Researcher: The surface this nanobody covers is a group of helices and the loop-like N-terminal stretch beside them, on a Clp ATPase C-terminal domain-containing protein from Leptotrichia wadei, possibly just one domain of it.

The target sequence is: MIEFSHLNKKDLSQIVDLMLIEVNKTLSKKEIDLAVSDAAKEFLTEEGYDGVMGVRPLRRVIEQQIRNNVTDFHLENLDAKHLIADLEDGVLVIKEKS

The starting nanobody is: QVQLQESGGGLVQAGGSLRLSCAASGNNIVAIAMGWYRQAPGKEREFVASISLSRSTNYADSVKGRFTISRDNAKNTVYLQMNSLKPEDTAVYYCAVEALHLDDFGDEEYYWGQGTQVTVSS

Backbone model:
Amino acid sequence: MIEFSHLNKKDLSQIVDLMLIEVNKTLSKKEIDLAVSDAAKEFLTEEGYDGVMGVRPLRRVIEQQIRNNVTDFHLENLDAKHLIADLEDGVLVIKEKS
Amino acid sequence: QVQLQESGGGLVQAGGSLRLSCAASGNNIVAIAMGWYRQAPGKEREFVASISLSRSTNYADSVKGRFTISRDNAKNTVYLQMNSLKPEDTAVYYCAVEALHLDDFGDEEYYWGQGTQVTVSS
Repeated sequence: MIEFSHLNKKDLSQIVDLMLIEVNKTLSKKEIDLAVSDAAKEFLTEEGYDGVMGVRPLRRVIEQQIRNNVTDFHLENLDAKHLIADLEDGVLVIKEKS
Repeated sequence: QVQLQESGGGLVQAGGSLRLSCAASGNNIVAIAMGWYRQAPGKEREFVASISLSRSTNYADSVKGRFTISRDNAKNTVYLQMNSLKPEDTAVYYCAVEALHLDDFGDEEYYWGQGTQVTVSS
């Protein structure tokens, strides 16, 4: 069994960046781009961290908080192309980037 | 699906230096941690050094100050610079990689290299 050090928040932040690039590749096929605020990224990093489970919760958090919410927003706002994920009152929200 | 290519071992005199390399390749993977273990004949495999994606390092006490681990994230390659080598460092050195596949929801996967012999003569 490999026993490396636990990933720290800096490692998780870099993994979040890589996962968001994958999300944006999918969105670009619909001519949509998604920015993620620093606050939203910190939220994703903290919600996705589990000292026991490693990065496994992060994948679920990205699916639930990003992919599903962008899909829902897009269905209600078909003309919005430049989106941002932001943190408002402890809840991640998708909105059109001003 | 991750393949590891190791190099850099050999025979060296005590006090000498060697540099080990290990390159990880695969589709849509990130090496979230990379490192080295070693195994001397008749002993259990032991941790030597590791480096995380953000380059946070960890070393076994027996190699601190003599070995330096580094990585090139563009090439998914880890390096172990081994200085001031001692006969006690003689072992097969195994590259170890913890990989994450970015395009599926699978768990982290762990990969071992074939091993590289390092022999330090007195």

Modeller: Every structure and outcome here is computed, and none is measured. Numbering runs sequentially along each chain, with no antibody scheme. Residues are the binder's unless I assign them to the target. Each mutant is built on, and compared with, the current lead, initially the starting nanobody.

Researcher: What happens with L100T, F105Q and E108M in CDR3?

Modeller: Predicted affinity is about the same, so the current lead stays. T100 hydrogen-bonds to target R59, where leucine simply rested. M108 still touches target V55 but loses the bond to its backbone, and Q105 only grazes target E63. Gains and losses may cancel.

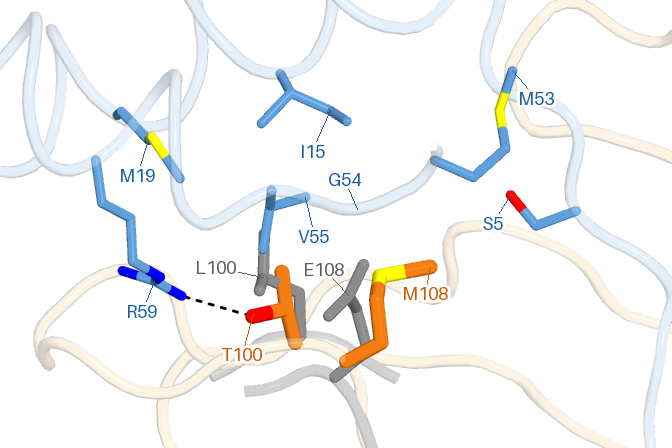
E108M and L100T near target V55 and R59, with old side chains gray, new ones orange and target residues blue. Here and below, any dashes link polar atoms that lie close in one sampled model; the text counts only contacts that most of the models share.

Researcher: How about V30T, S54Y and H101D?

Modeller: Predicted affinity is far lower, and the complex cannot be modelled reliably. In the current lead, V30 touches target L18, S54 hydrogen-bonds to target D11, and the H101 backbone bonds to target R59. Tyrosine may be too bulky for the serine's place, but that is a guess.

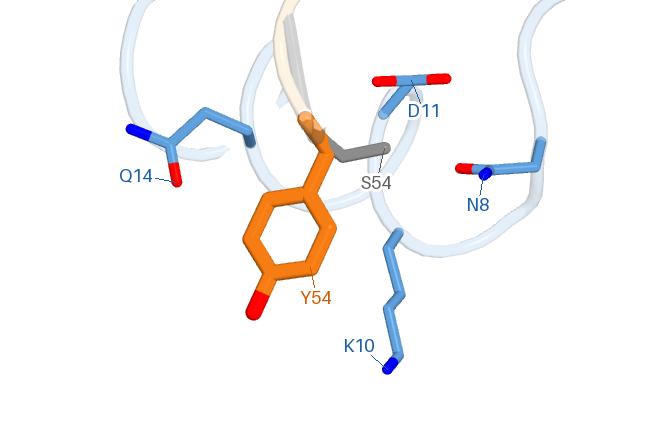
S54Y with target N8, K10, D11 and Q14.

Researcher: And S50D, S54N and F105R?

Modeller: They leave predicted affinity essentially unchanged and are not kept. In CDR2, D50 adds hydrogen bonds to target S5, while N54 keeps its backbone bond to target D11 and turns its side chain to target Q14. R105 gives up contact with target E63. The new bonds bring no net benefit.

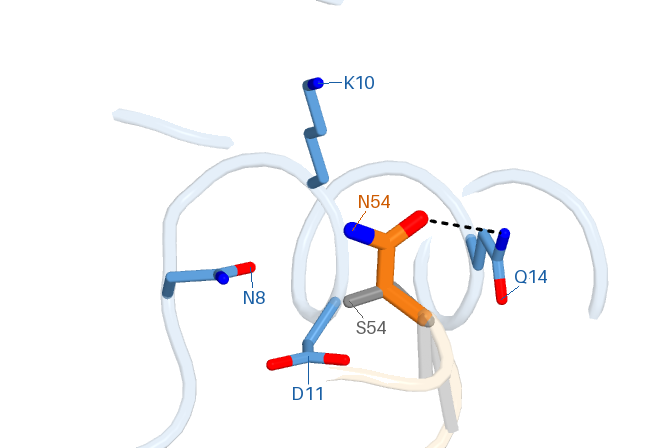
S54N beside target D11 and Q14.

Researcher: What do G35V, L102F and E108D do?

Modeller: This mutant has lower predicted affinity and no trustworthy binding geometry. G35, in CDR1, lies at the edge of target F4, so valine might crowd that area. The edits also alter L102, against target L18 and E22, and shorten E108, which bonds to the target V55 backbone.

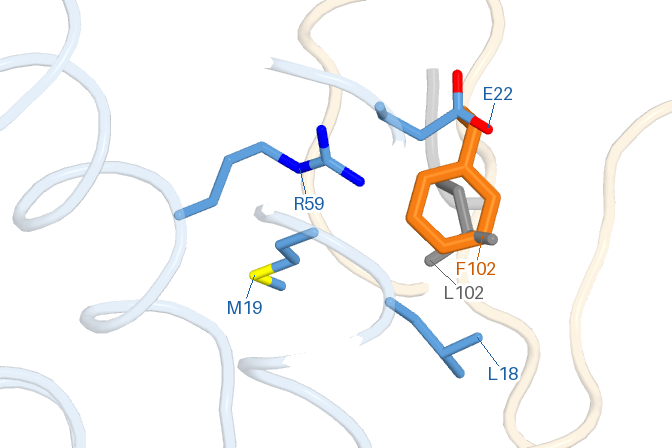
L102F with target L18, M19 and E22.

Researcher: Take V30I, F105L, Y110E and Y111F.

Modeller: Predicted affinity hardly moves, and the current lead stands. I30 meets target L18 as valine did, E110 adds a bond to the target I2 backbone, and F111 remains peripheral. L105 loses target E63, again without net cost, so that contact looks dispensable.

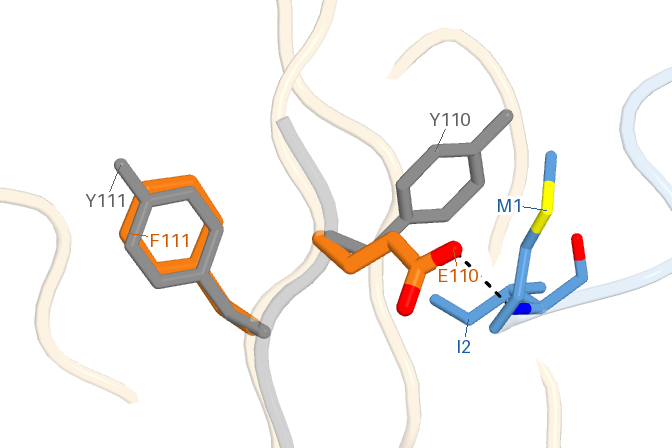
Y110E and Y111F near target M1 and I2.

Researcher: What about A33I, D104E, D107R and Y110R?

Modeller: Predicted affinity is higher, and this mutant becomes the current lead. In CDR1, alanine touched only target F4, whereas I33 also reaches target S5 and L7. R110 leaves target I2 to lie against target F4 and hydrogen-bond to target S5. Fuller coverage of this loop plausibly outweighs losing the D107 salt bridge to target R56 and the D104 backbone bond to target R59, though no edit is isolated.

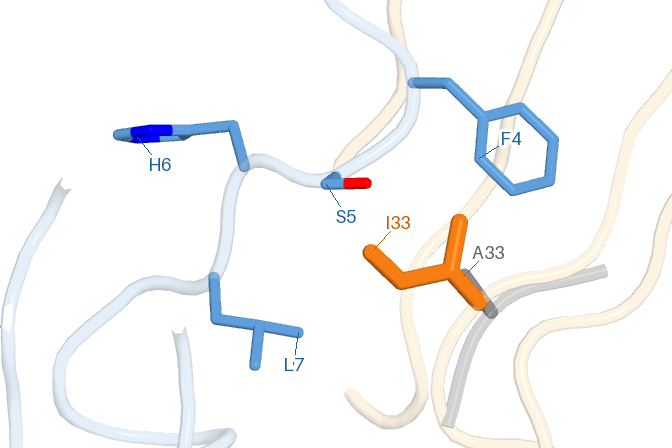
A33I against target F4, S5, H6 and L7.

Researcher: How do I33L, G35A and S54D fare?

Modeller: They give much lower predicted affinity. The binder shifts: L33 loses target F4 and L7, Y37 also leaves target F4, and D54 moves from target D11 to target H6 and N8. Repulsion between the aspartates is a plausible cause, although A35 has no lasting contact and the reshaped position 33 may contribute.

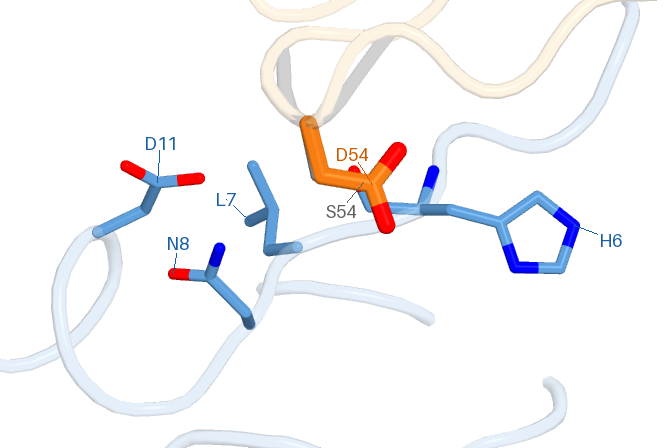
S54D with target H6, N8 and D11, the old binder laid onto the new pose.

Researcher: Consider S52N, L102F, F105W and G106L.

Modeller: Lower predicted affinity rules this mutant out. N52 keeps the bond to target D11, and F102 and L106 both reach target M19. However, W105 loses its backbone bond to target R59 and its contact with target R67, while I33 and R110 release target S5. The extra bulk may unsettle contacts elsewhere.

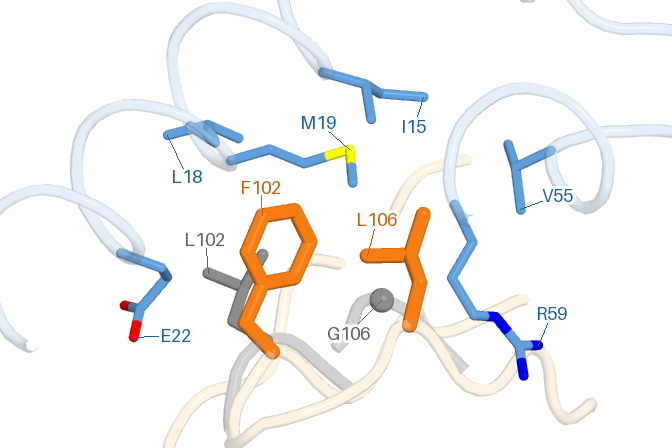
L102F and G106L near target L18, M19, E22 and R59.

Researcher: And N28D, R55G and G106L?

Modeller: Predicted affinity is lower here too. L106 gains target M19, which glycine only brushed, but L102 loses target L18. Position 55 makes no lasting contact either way, and D28 loses a faint one with target E22, perhaps through charge repulsion. The contacts explain little.

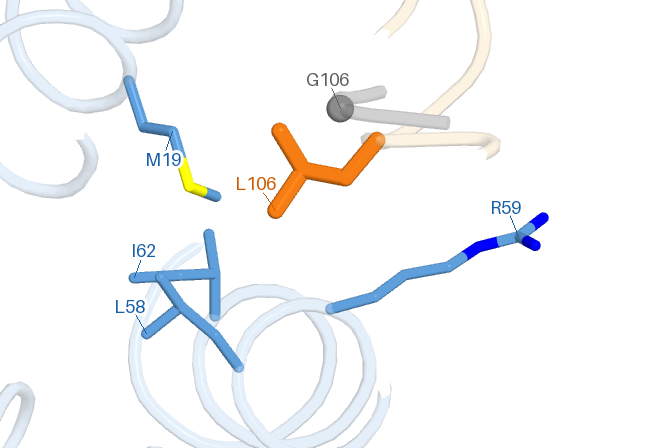
G106L with target M19, R59 and I62.

Researcher: What follows from I33Y, S52K and R110F?

Modeller: Much lower predicted affinity, with the binder's placement uncertain. The edits replace I33 and R110, which cover target F4 and S5, and S52, which bonds to target D11. Lysine could pair with aspartate in principle, but it may be too long here.

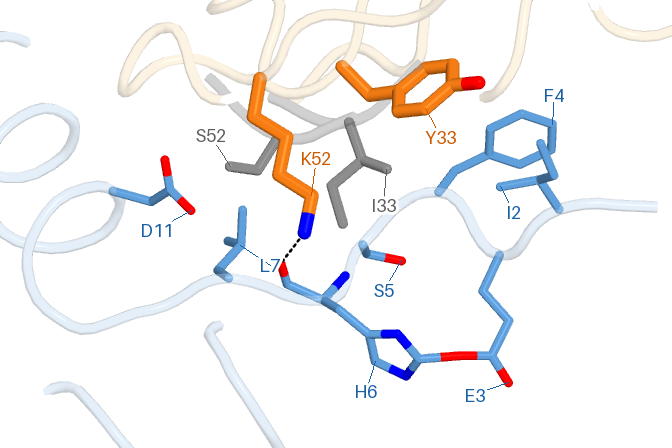
I33Y and S52K near target F4, S5, L7 and D11.

Researcher: How about I32Q, S52N and R110H?

Modeller: Again predicted affinity is far lower, and no dependable complex emerges. Polar glutamine replaces I32's hydrophobic contact with target I15, and histidine may be too short to reach target S5. Asparagine at 52 has kept the bond to target D11 before, but blame cannot be assigned.

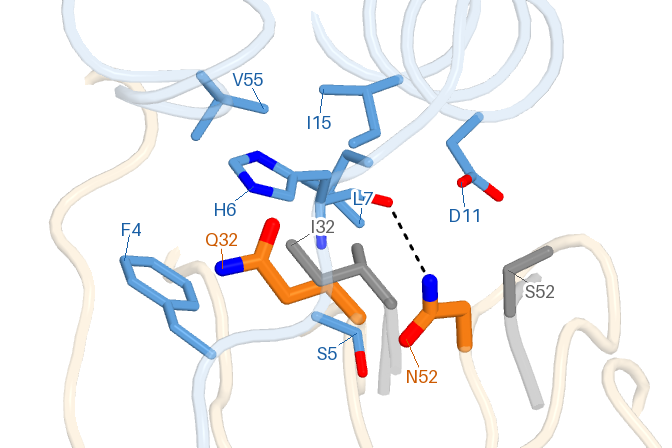
S52N and I32Q with target L7, D11 and I15.

Researcher: What of G35D, G106L and R107K?

Modeller: The mutant is far lower in predicted affinity. L106 reaches target M19 and K107 remains marginal, like the arginine. D35 makes no stable contact, while Y37 and A96 both lose target F4. With valine, alanine and aspartate all appearing in poorer mutants, I infer that position 35 has little room for a side chain.

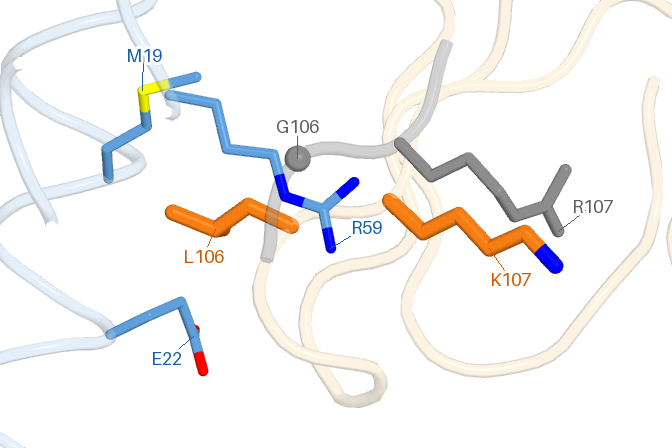
G106L and R107K near target M19, E22 and R59.

Researcher: Suppose the edits are I32Y, L53N, N58K and F105D.

Modeller: Then predicted affinity is much lower, despite new contacts. Y32 extends from target I15 to target L7 and V55, and N53 hydrogen-bonds to target Q14, where leucine made a nonpolar contact. K58 stays peripheral, D105 loses its hold on target R59 and R67, and I33 leaves target S5. New polar bonds may not repay the cost of shedding water.

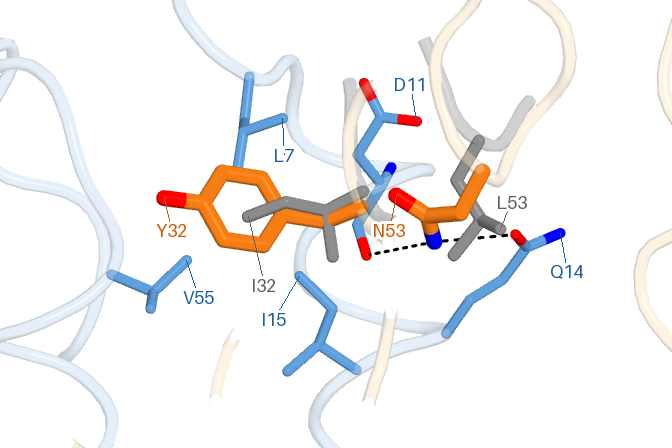
L53N and I32Y with target L7, D11, Q14 and I15.

Researcher: And N28G, L53F, L102M and R110L?

Modeller: Predicted affinity comes out lower. G28 is out of contact, and M102 adds target M19. F53 gains target L18 but loses the backbone bond to target D11, and L110 abandons target F4 and S5. Those lost anchors probably matter more than the added hydrophobic contact.

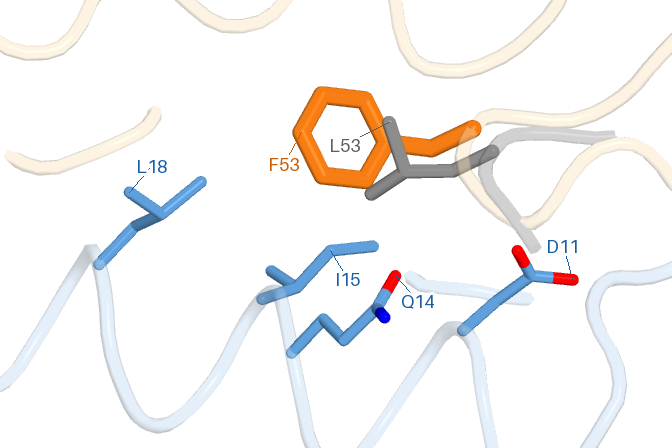
L53F near target D11, Q14 and L18.

Researcher: What happens with R55G, G106L and E108I?

Modeller: This combination has higher predicted affinity and becomes the current lead. G55 stays off the target. L106 now lies against target M19, E22 and R59, and I108 adds target M19 to the glutamate's contact with target V55. L100 also settles onto target L18 and M19, suggesting a shared hydrophobic cluster. R55G and G106L fared worse alongside N28D, so the difference lies in adding E108I, keeping N28, or both.

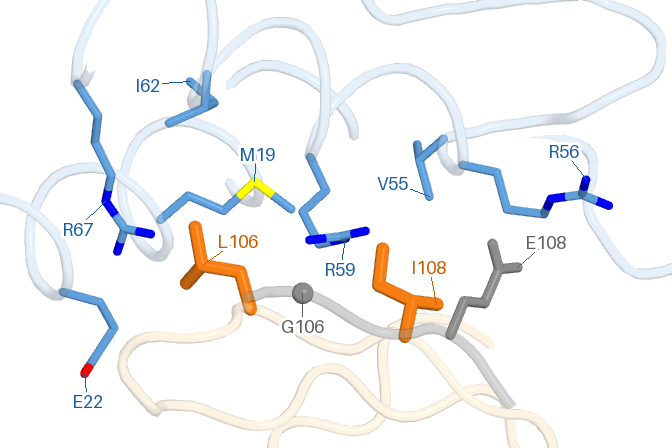
G106L and E108I around target M19, E22, V55 and R59.

Researcher: How do S52N, L53P, S56A and I108V compare?

Modeller: Their predicted affinity is far lower. N52 adds a bond to the target H6 backbone, and A56 stays marginal. P53 moves from target Q14 to target D11 and may distort CDR2, while the shorter V108 loses target M19, presumably weakening the cluster.

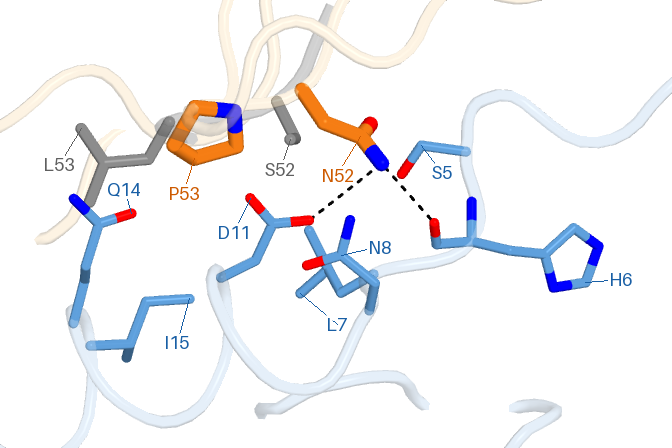
S52N and L53P near target H6, D11 and Q14.

Researcher: What about S50T, L102V and E104N?

Modeller: Much lower predicted affinity results. N104 adds a hydrogen bond to target T26, but V102 scarcely reaches target E22, and both T50 and framework F47 lose target F4. Threonine's branch may disturb the fit around that ring.

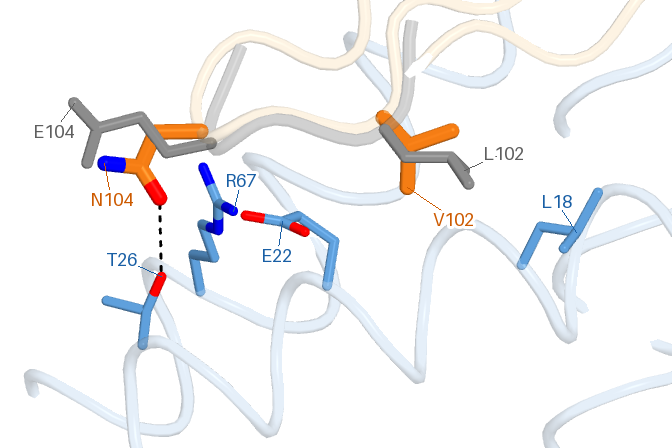
E104N and L102V with target E22, T26 and R67.

Researcher: And I29F, Y59Q and H101L?

Modeller: Predicted affinity is higher, making this the current lead. None of the new side chains, in CDR1, CDR2 and CDR3 respectively, holds a target contact, and only Y59 had a faint one, with target E3. Elsewhere, S50 gains a bond to the target F4 backbone, E98 meets that residue, and the F105 backbone bonds to target R59, which L106 releases. Any effect seems indirect, perhaps through loop shape.

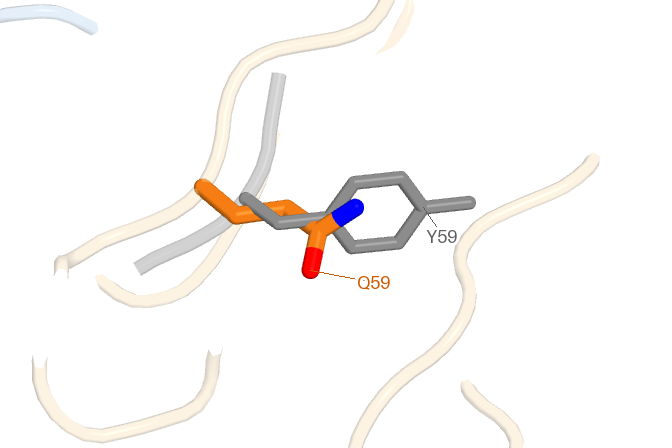
Y59Q, with no target residue close enough to be drawn.

Researcher: Which design is best overall?

Modeller: That one, with a confidently modelled interface and far higher predicted affinity than the start. It carries I29F, A33I, R55G, Y59Q, H101L, D104E, G106L, D107R, E108I and Y110R.

Its sequence is: QVQLQESGGGLVQAGGSLRLSCAASGNNFVAIIMGWYRQAPGKEREFVASISLSGSTNQADSVKGRFTISRDNAKNTVYLQMNSLKPEDTAVYYCAVEALLLDEFLRIERYWGQGTQVTVSS

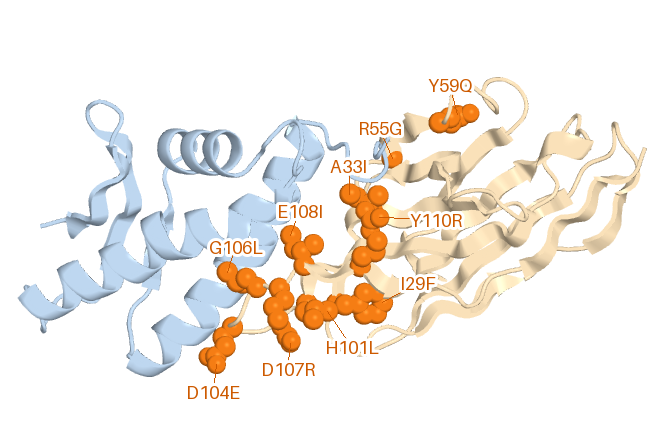
The final complex, target pale blue and binder pale orange, with side chains that differ from the start as orange spheres.

Researcher: So what does this target want from a binder?

Modeller: Because the edits come in groups, preferences at single positions are inferences. The predictions favor enclosing target F4 with I33, Y37, F47, S50 and A96, leaving glycine at 35, and reaching target S5 with the long arginine at 110. Around target D11 they favor small, neutral hydrogen-bonding side chains: serine at 52 and 54, with asparagine tolerated at 54.

Along the helices they favor aliphatic residues: V30 at target L18, I32 at target I15, L53 at target Q14, L102 at target E22, and L100, L106 and I108 around target M19. Target R59 and R67 are held by the CDR3 backbone.

The predictions argue against crowding target F4, putting an acid or a bulky group beside target D11, and shortening the hydrophobic side chains of CDR3. They give little reason to trade a snug fit for an extra hydrogen bond.